User: This minibinder is designed against a HEPN domain-containing protein from Bacteroidales.

Target: MSMNAEDIKAVVIYRKEKAYVTLREAEDMIATEHWNLAMQRLYYACFYMASALLISAGIKAHTHNGVIGQLGLNYVSKGHLTKEEGRLYSRLLQNRITGDYNDFFDFESEDVLPLIKPVKNLLAHLDDLIKLD

Starting design: NDLREYLKILKEEDLDSEDDIALLFAIGVAFKLLTDEEIKKIFEKYDVDGEIVELEGESFFILKKENNKENIKKLAKEALDIMLARL

Here is the predicted structure of the unmutated complex.
């Protein structure tokens, strides 16, 4: 796909806004005690913001594995994100996949609540790394 | 170049958590350095409790809890050796 600078900026802004909307959805799911959905929304909030960051940097990633791989290669390895932040993203992706295949395990409040502050911090950090000029 | 350097750094670390392995396999799949069959064989070899699933046309690895940390370390090192050999 070939896009000009204005189109790229618009996509980045849209995905960043979608990340924050998705975080609010996670908070709504927490407030109504829908723990599996809350976990899923936490992952997607991070996915949308990470995607916005990669697009803003001209880095192609079209899959979930692509996004986490490029985040590791271009940000964690270079010290722009911490190893703990990389592990958090990895954990969220694992939880998203596990939630769909729900063998003998439903998420509970003790799984979700401790992730809220770390996720908000990760989103703010990813946001701060986005450069639109 | 940067990917080779990153994988070398990861090989020198003691990767011993399920989160670490999930990241490593995502890199292997995303950059086409590991196949689903190879990952399955490595799970069996090191007695790591995991499963390959498909979601949205993409392969993922569900790593079940209670894996032995020493086995995770060995698994990570072999996966990294395979990936480095393919670069």

How does it sit?

Reply: Its first two helices and a pair of strands cover a mostly helical site. Binder Glu58 hydrogen-bonds to target Thr63, His64 and Asn65, Phe60 rests against target Leu93 and Ile97, and acidic side chains pair with the target's lysines and arginines. All structures and binding effects here are predictions, with no binder made or tested.

User: What does Y6T+D19W+E56S+E58Q do?

Reply: The predicted effect is strongly negative. No reliable pose emerges, so new contacts are unknown. The swaps remove Tyr6's ring from target Leu73 and three carboxylates, including those paired with target Arg91 and Arg96.

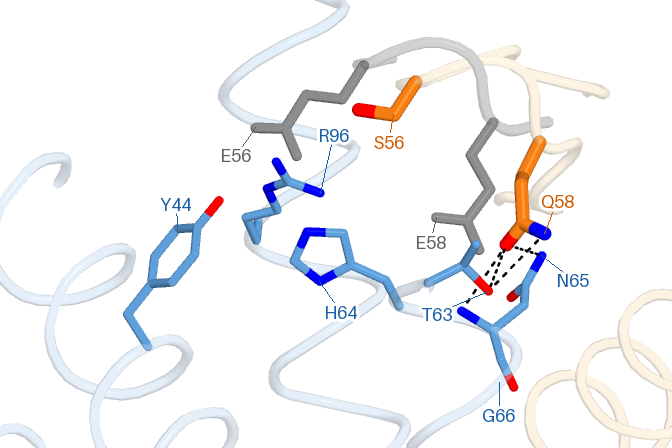
E58Q and E56S near target His64, Asn65 and Arg96, with old side chains gray, new ones orange and target residues blue. Each close-up shows one of several predicted models, with close polar atoms joined by dashes; only those that persist from model to model count as bonds in the text.

User: And A26H+E58N+F60L?

Reply: It is a much poorer predicted binder. His26 gains a hydrogen bond to target Asn65, but the shorter Asn58 only touches target Thr63, without glutamate's hydrogen bonds. Leu60 keeps target Leu93 and Ile97 while losing His64 and Asn65.

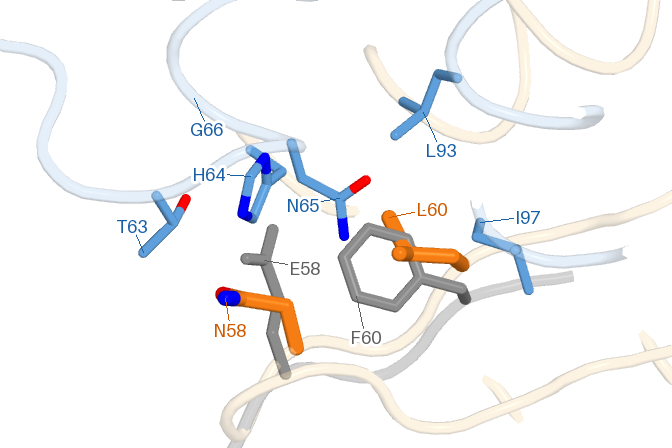
E58N and F60L beside target Thr63, His64, Asn65 and Ile97.

User: What about D19E+D20L+E56A+L63F?

Reply: This variant is inferior by the score. Glu19 preserves the salt bridge to target Arg91, but Leu20 cannot pair with target Arg87, and Ala56 gives up target Tyr44, His64 and Arg96. The missing charges may explain it.

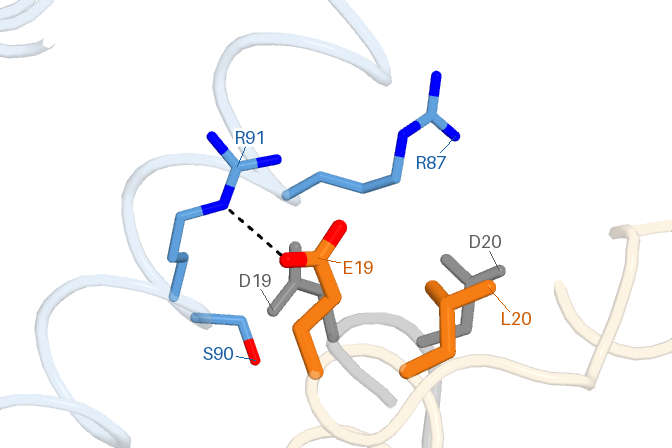
D19E and D20L with target Arg87, Ser90 and Arg91.

User: How does A26Q+F60Y+K64E fare?

Reply: It is predicted to be deleterious. Gln26 only grazes target Asn65, where alanine sat snugly, and Tyr60 loses target Leu93. Binder position 64 stays off the interface, while Glu56 loses its hydrogen bonds.

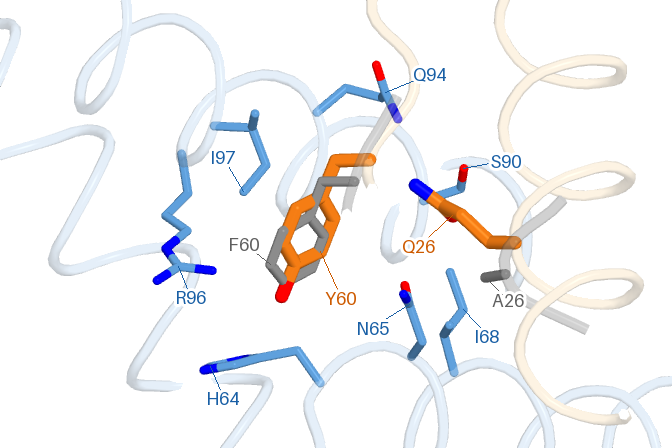
F60Y and A26Q among target His64, Asn65, Ile68 and Ile97.

User: And I27R+L55V+E58K+L63I?

Reply: By the score it is far inferior, with no dependable pose. Three swaps affect marginal contacts, whereas Lys58 reverses a central charge. Lysine cannot accept hydrogen bonds from the target's backbone as glutamate can, making it the likeliest cause.

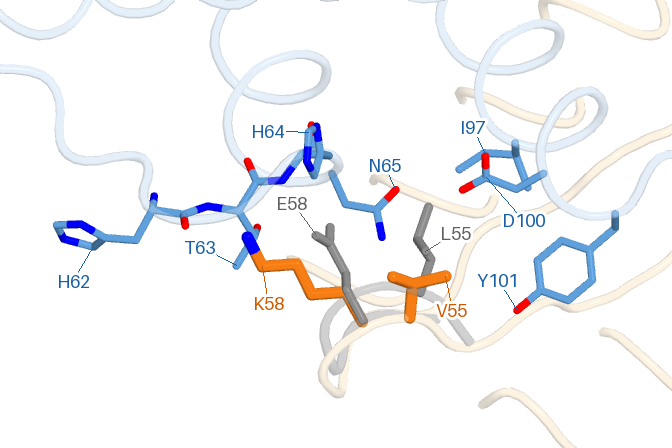
E58K and L55V, overlaid on the parent's pose, near target His64, Asn65 and Ile97.

User: What happens with L23I+L55I+E58L?

Reply: The predicted effect is sharply negative, and the binder's placement is uncertain. Leu23 lay against target Ile68 and Leu55 hardly touched anything. Those swaps are conservative, so I suspect Leu58, whose side chain cannot hydrogen-bond.

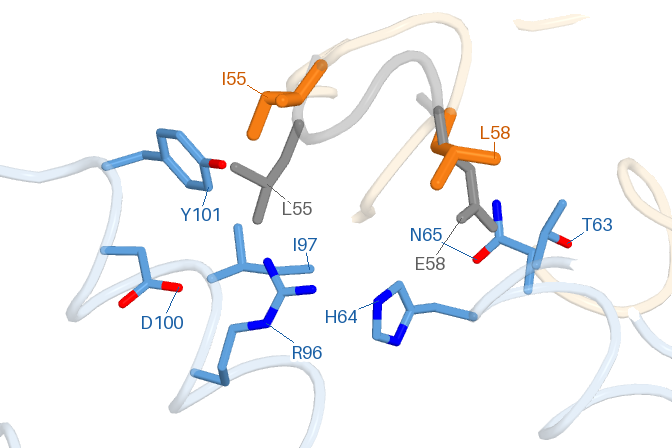
E58L and L55I by target Thr63, His64, Asn65 and Ile97.

User: What about D2E+I21L+F31N?

Reply: This is a better predicted binder and becomes the parent sequence. Glu2 keeps the salt bridge to target Lys78, Leu21 stays off the interface, and Asn31 abandons phenylalanine's contacts with target Gly69, Gln70 and Leu73. Binder Ile27 now meets target Gly69, and Tyr6 bonds to the backbone of target Gly72, though Glu56 loses its hydrogen bonds. The helices may settle more closely, but no single swap can be credited.

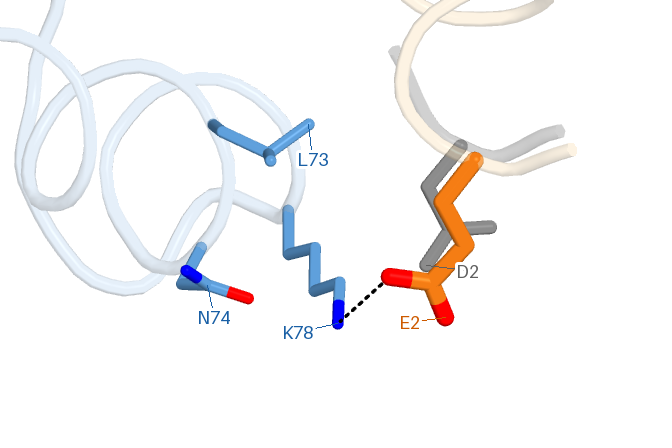
D2E beside target Leu73, Asn74 and Lys78.

User: On that parent, what does L23V+I62L+L63P do?

Reply: It is predicted to be highly deleterious. Val23 still touches target Ile68, while Leu62 shifts from target Ile97 and Thr98 to Tyr101. Pro63 loses backbone hydrogen bonds to target Arg91 and Gln94. Proline lacks an amide hydrogen and may distort the strand.

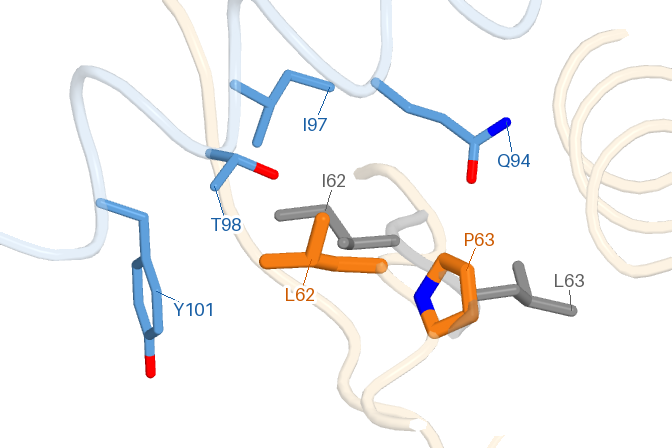
I62L and L63P with target Gln94, Ile97, Thr98 and Tyr101.

User: And E13D+A30S+V53G?

Reply: The variant is a far poorer predicted binder. Asp13 still pairs with target Lys83, and Ser30 still meets target Asn65. Gly53, however, loses most of valine's packing against target Ile97 and Tyr101, and could loosen its strand.

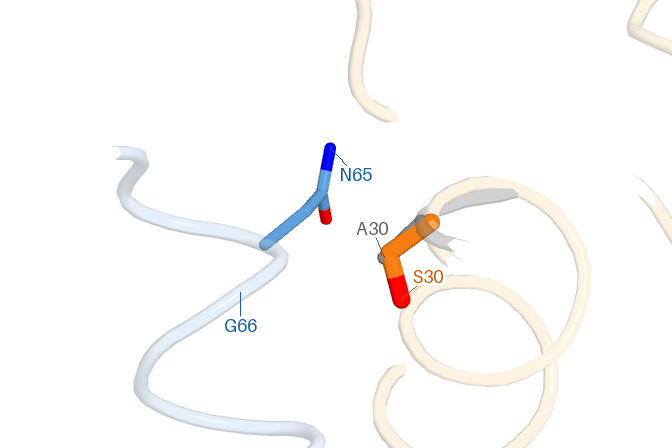
A30S next to target Asn65 and Gly66.

User: How about E18F+D19T+D20E?

Reply: Its predicted effect is strongly negative. Phe18 gains packing against target Gln94, and Glu20 stays paired with target Arg87. Thr19 forfeits both the salt bridge to target Arg91 and the hydrogen bond to Gln94, a plausible cost on this basic patch.

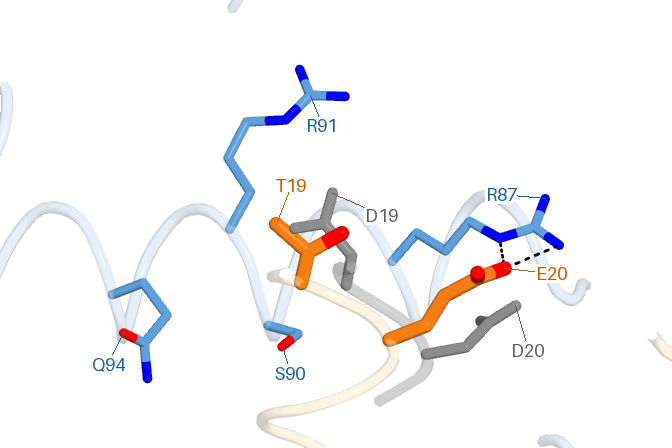
D19T and D20E facing target Arg87, Ser90, Arg91 and Gln94.

User: What of L3F+S17T+I27R+E58N?

Reply: It is greatly inferior by the score and yields no trustworthy pose. Binder Leu3 and Ser17 were peripheral. Arg27 puts a bulky charge where isoleucine met target Gly69, and Asn58 again shortens and neutralizes the glutamate. Either could be responsible.

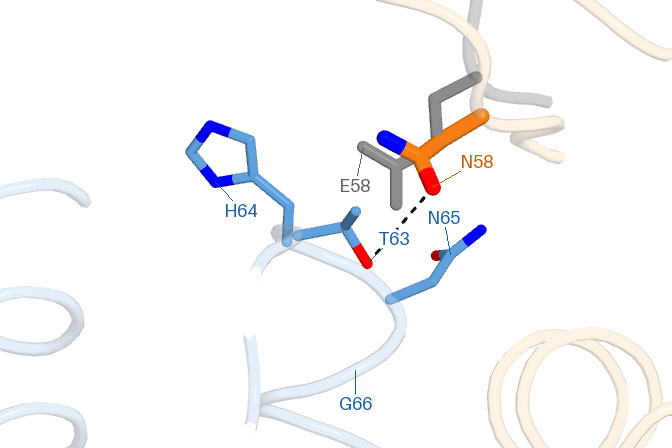
E58N near target Thr63, His64 and Asn65.

User: And G28A+V29F+L55M+F60T?

Reply: The combination is predicted to be beneficial, so it becomes the parent sequence. Phe29 newly reaches target Asn65, and Met55 extends from target Ile97 to Arg96 and Asp100. Thr60 keeps only target Ile97, while Glu56 regains its hydrogen bonds to target Tyr44 and His64. Ala28 makes no lasting contact but may steady its helix. The added packing perhaps offsets the lost ring at binder position 60.

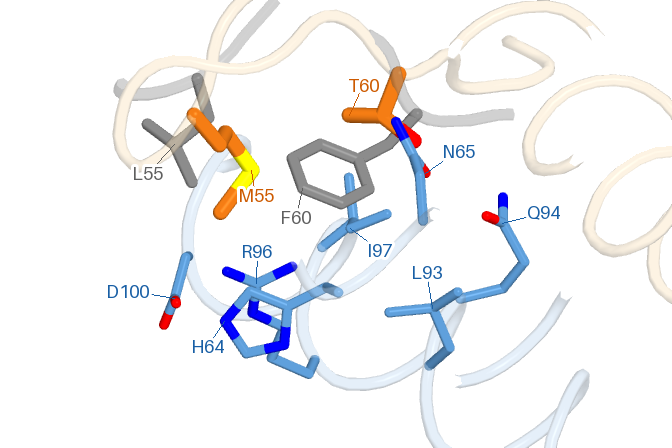
F60T and L55M around target His64, Arg96, Ile97 and Asp100.

User: From there, what does E13L+V53I+E56D+I62H do?

Reply: It makes a much poorer predicted binder. Leu13 drops the salt bridge to target Lys83, and the shorter Asp56 keeps target His64 and Arg96 but misses Tyr44. Ile53 stays on target Tyr101, which His62 leaves for Ile97 and Thr98. Several losses may add up.

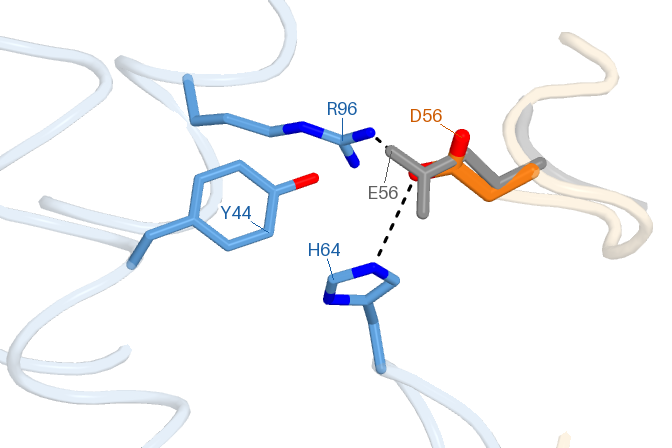
E56D with target Tyr44, His64 and Arg96.

User: What about E13F+E51D+E56R?

Reply: The predicted effect is negative. Phe13 touches target Lys83 without pairing charges, and Asp51 loses the hydrogen bond to target Tyr101. Arg56 replaces a salt bridge with a positive charge beside target Arg96, which probably repels it.

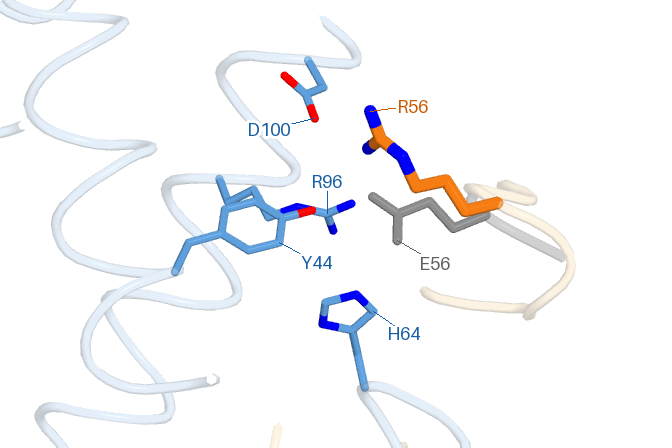
E56R amid target Tyr44, His64, Arg96 and Asp100.

User: And E2D+L3M+E18K+A30R?

Reply: By the score, it is inferior. Asp2 no longer bridges to target Lys78, although it did in the starting design, and Met3 remains peripheral. Lys18 loses the hydrogen bond to target Gln94. Arg30 moves from target Asn65 to Gly66, and binder Phe29 loses that asparagine too, perhaps through crowding.

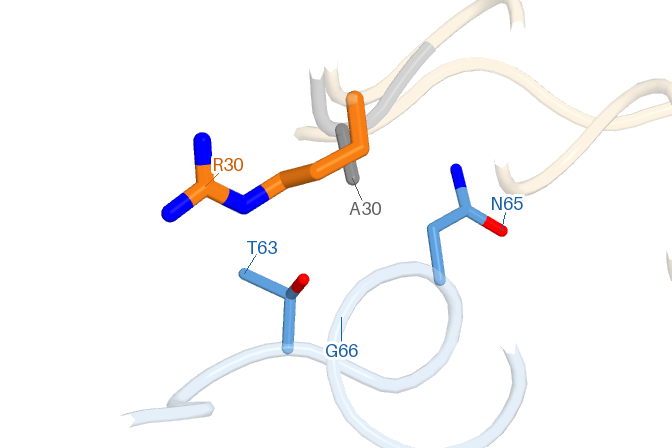
A30R near target Thr63, Asn65 and Gly66.

User: How does L23F+E58M+F61Y+I62V fare?

Reply: It is predicted to be strongly deleterious. Phe23 spreads beyond target Ile68 to Gly72, Gly86 and Ser90, while Tyr61 and Val62 preserve their predecessors' contacts. Met58 only touches target Thr63, and the vanished hydrogen bonds probably outweigh the extra packing.

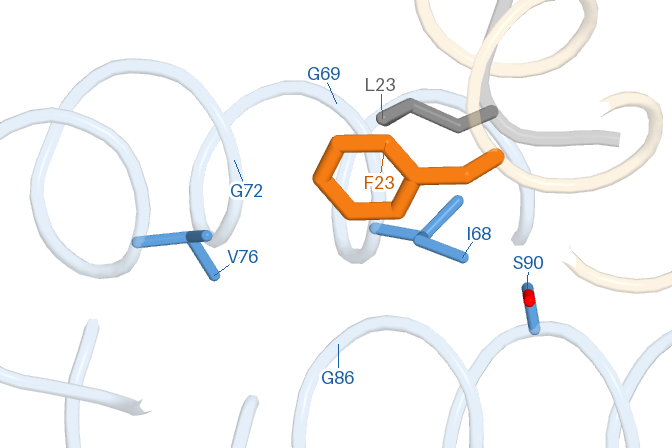
L23F among target Ile68, Gly72, Gly86 and Ser90.

User: Which design is best overall?

Reply: The one carrying D2E+I21L+F31N and G28A+V29F+L55M+F60T. It is a far better predicted binder than the start, with a confidently modelled interface.

Final design: NELREYLKILKEEDLDSEDDLALLFAIAFANKLLTDEEIKKIFEKYDVDGEIVEMEGESTFILKKENNKENIKKLAKEALDIMLARL

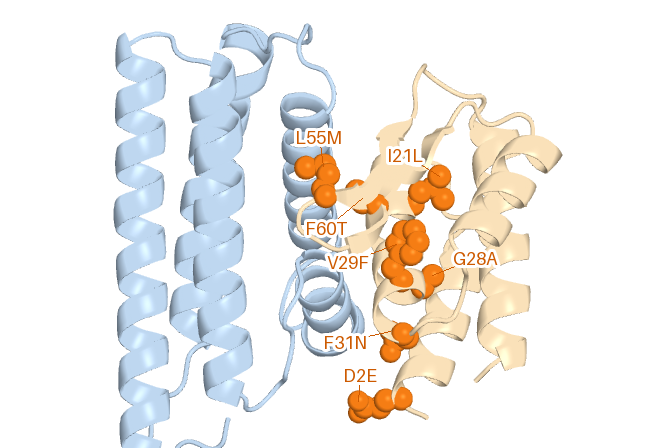
The final complex, target pale blue and binder pale orange, with side chains that differ from the start as orange spheres.

User: What does this target want from a binder?

Reply: The predictions most clearly favor glutamate at binder position 58, bonding to target Thr63, His64 and Asn65. Every variant replacing it fares far worse, although each also carries other swaps.

They also favor acidic side chains opposite the target's positive charges: binder Glu56 with target Arg96, Asp19 with Arg91, Asp20 with Arg87, Glu13 with Lys83 and Glu2 with Lys78.

For packing, the favored design puts binder Tyr6 on target Leu73, Leu23 on Ile68, Met55 and Thr60 on Ile97, and Val53 and Ile62 on Tyr101. Small alanines at binder positions 26 and 30 sit against target Asn65 alongside Phe29, while rings at 31 and 60 appear dispensable.

The predictions argue against positive charges at binder positions 56 and 58, glycine or proline in the strands, and trading hydrogen bonds or salt bridges for hydrophobic bulk.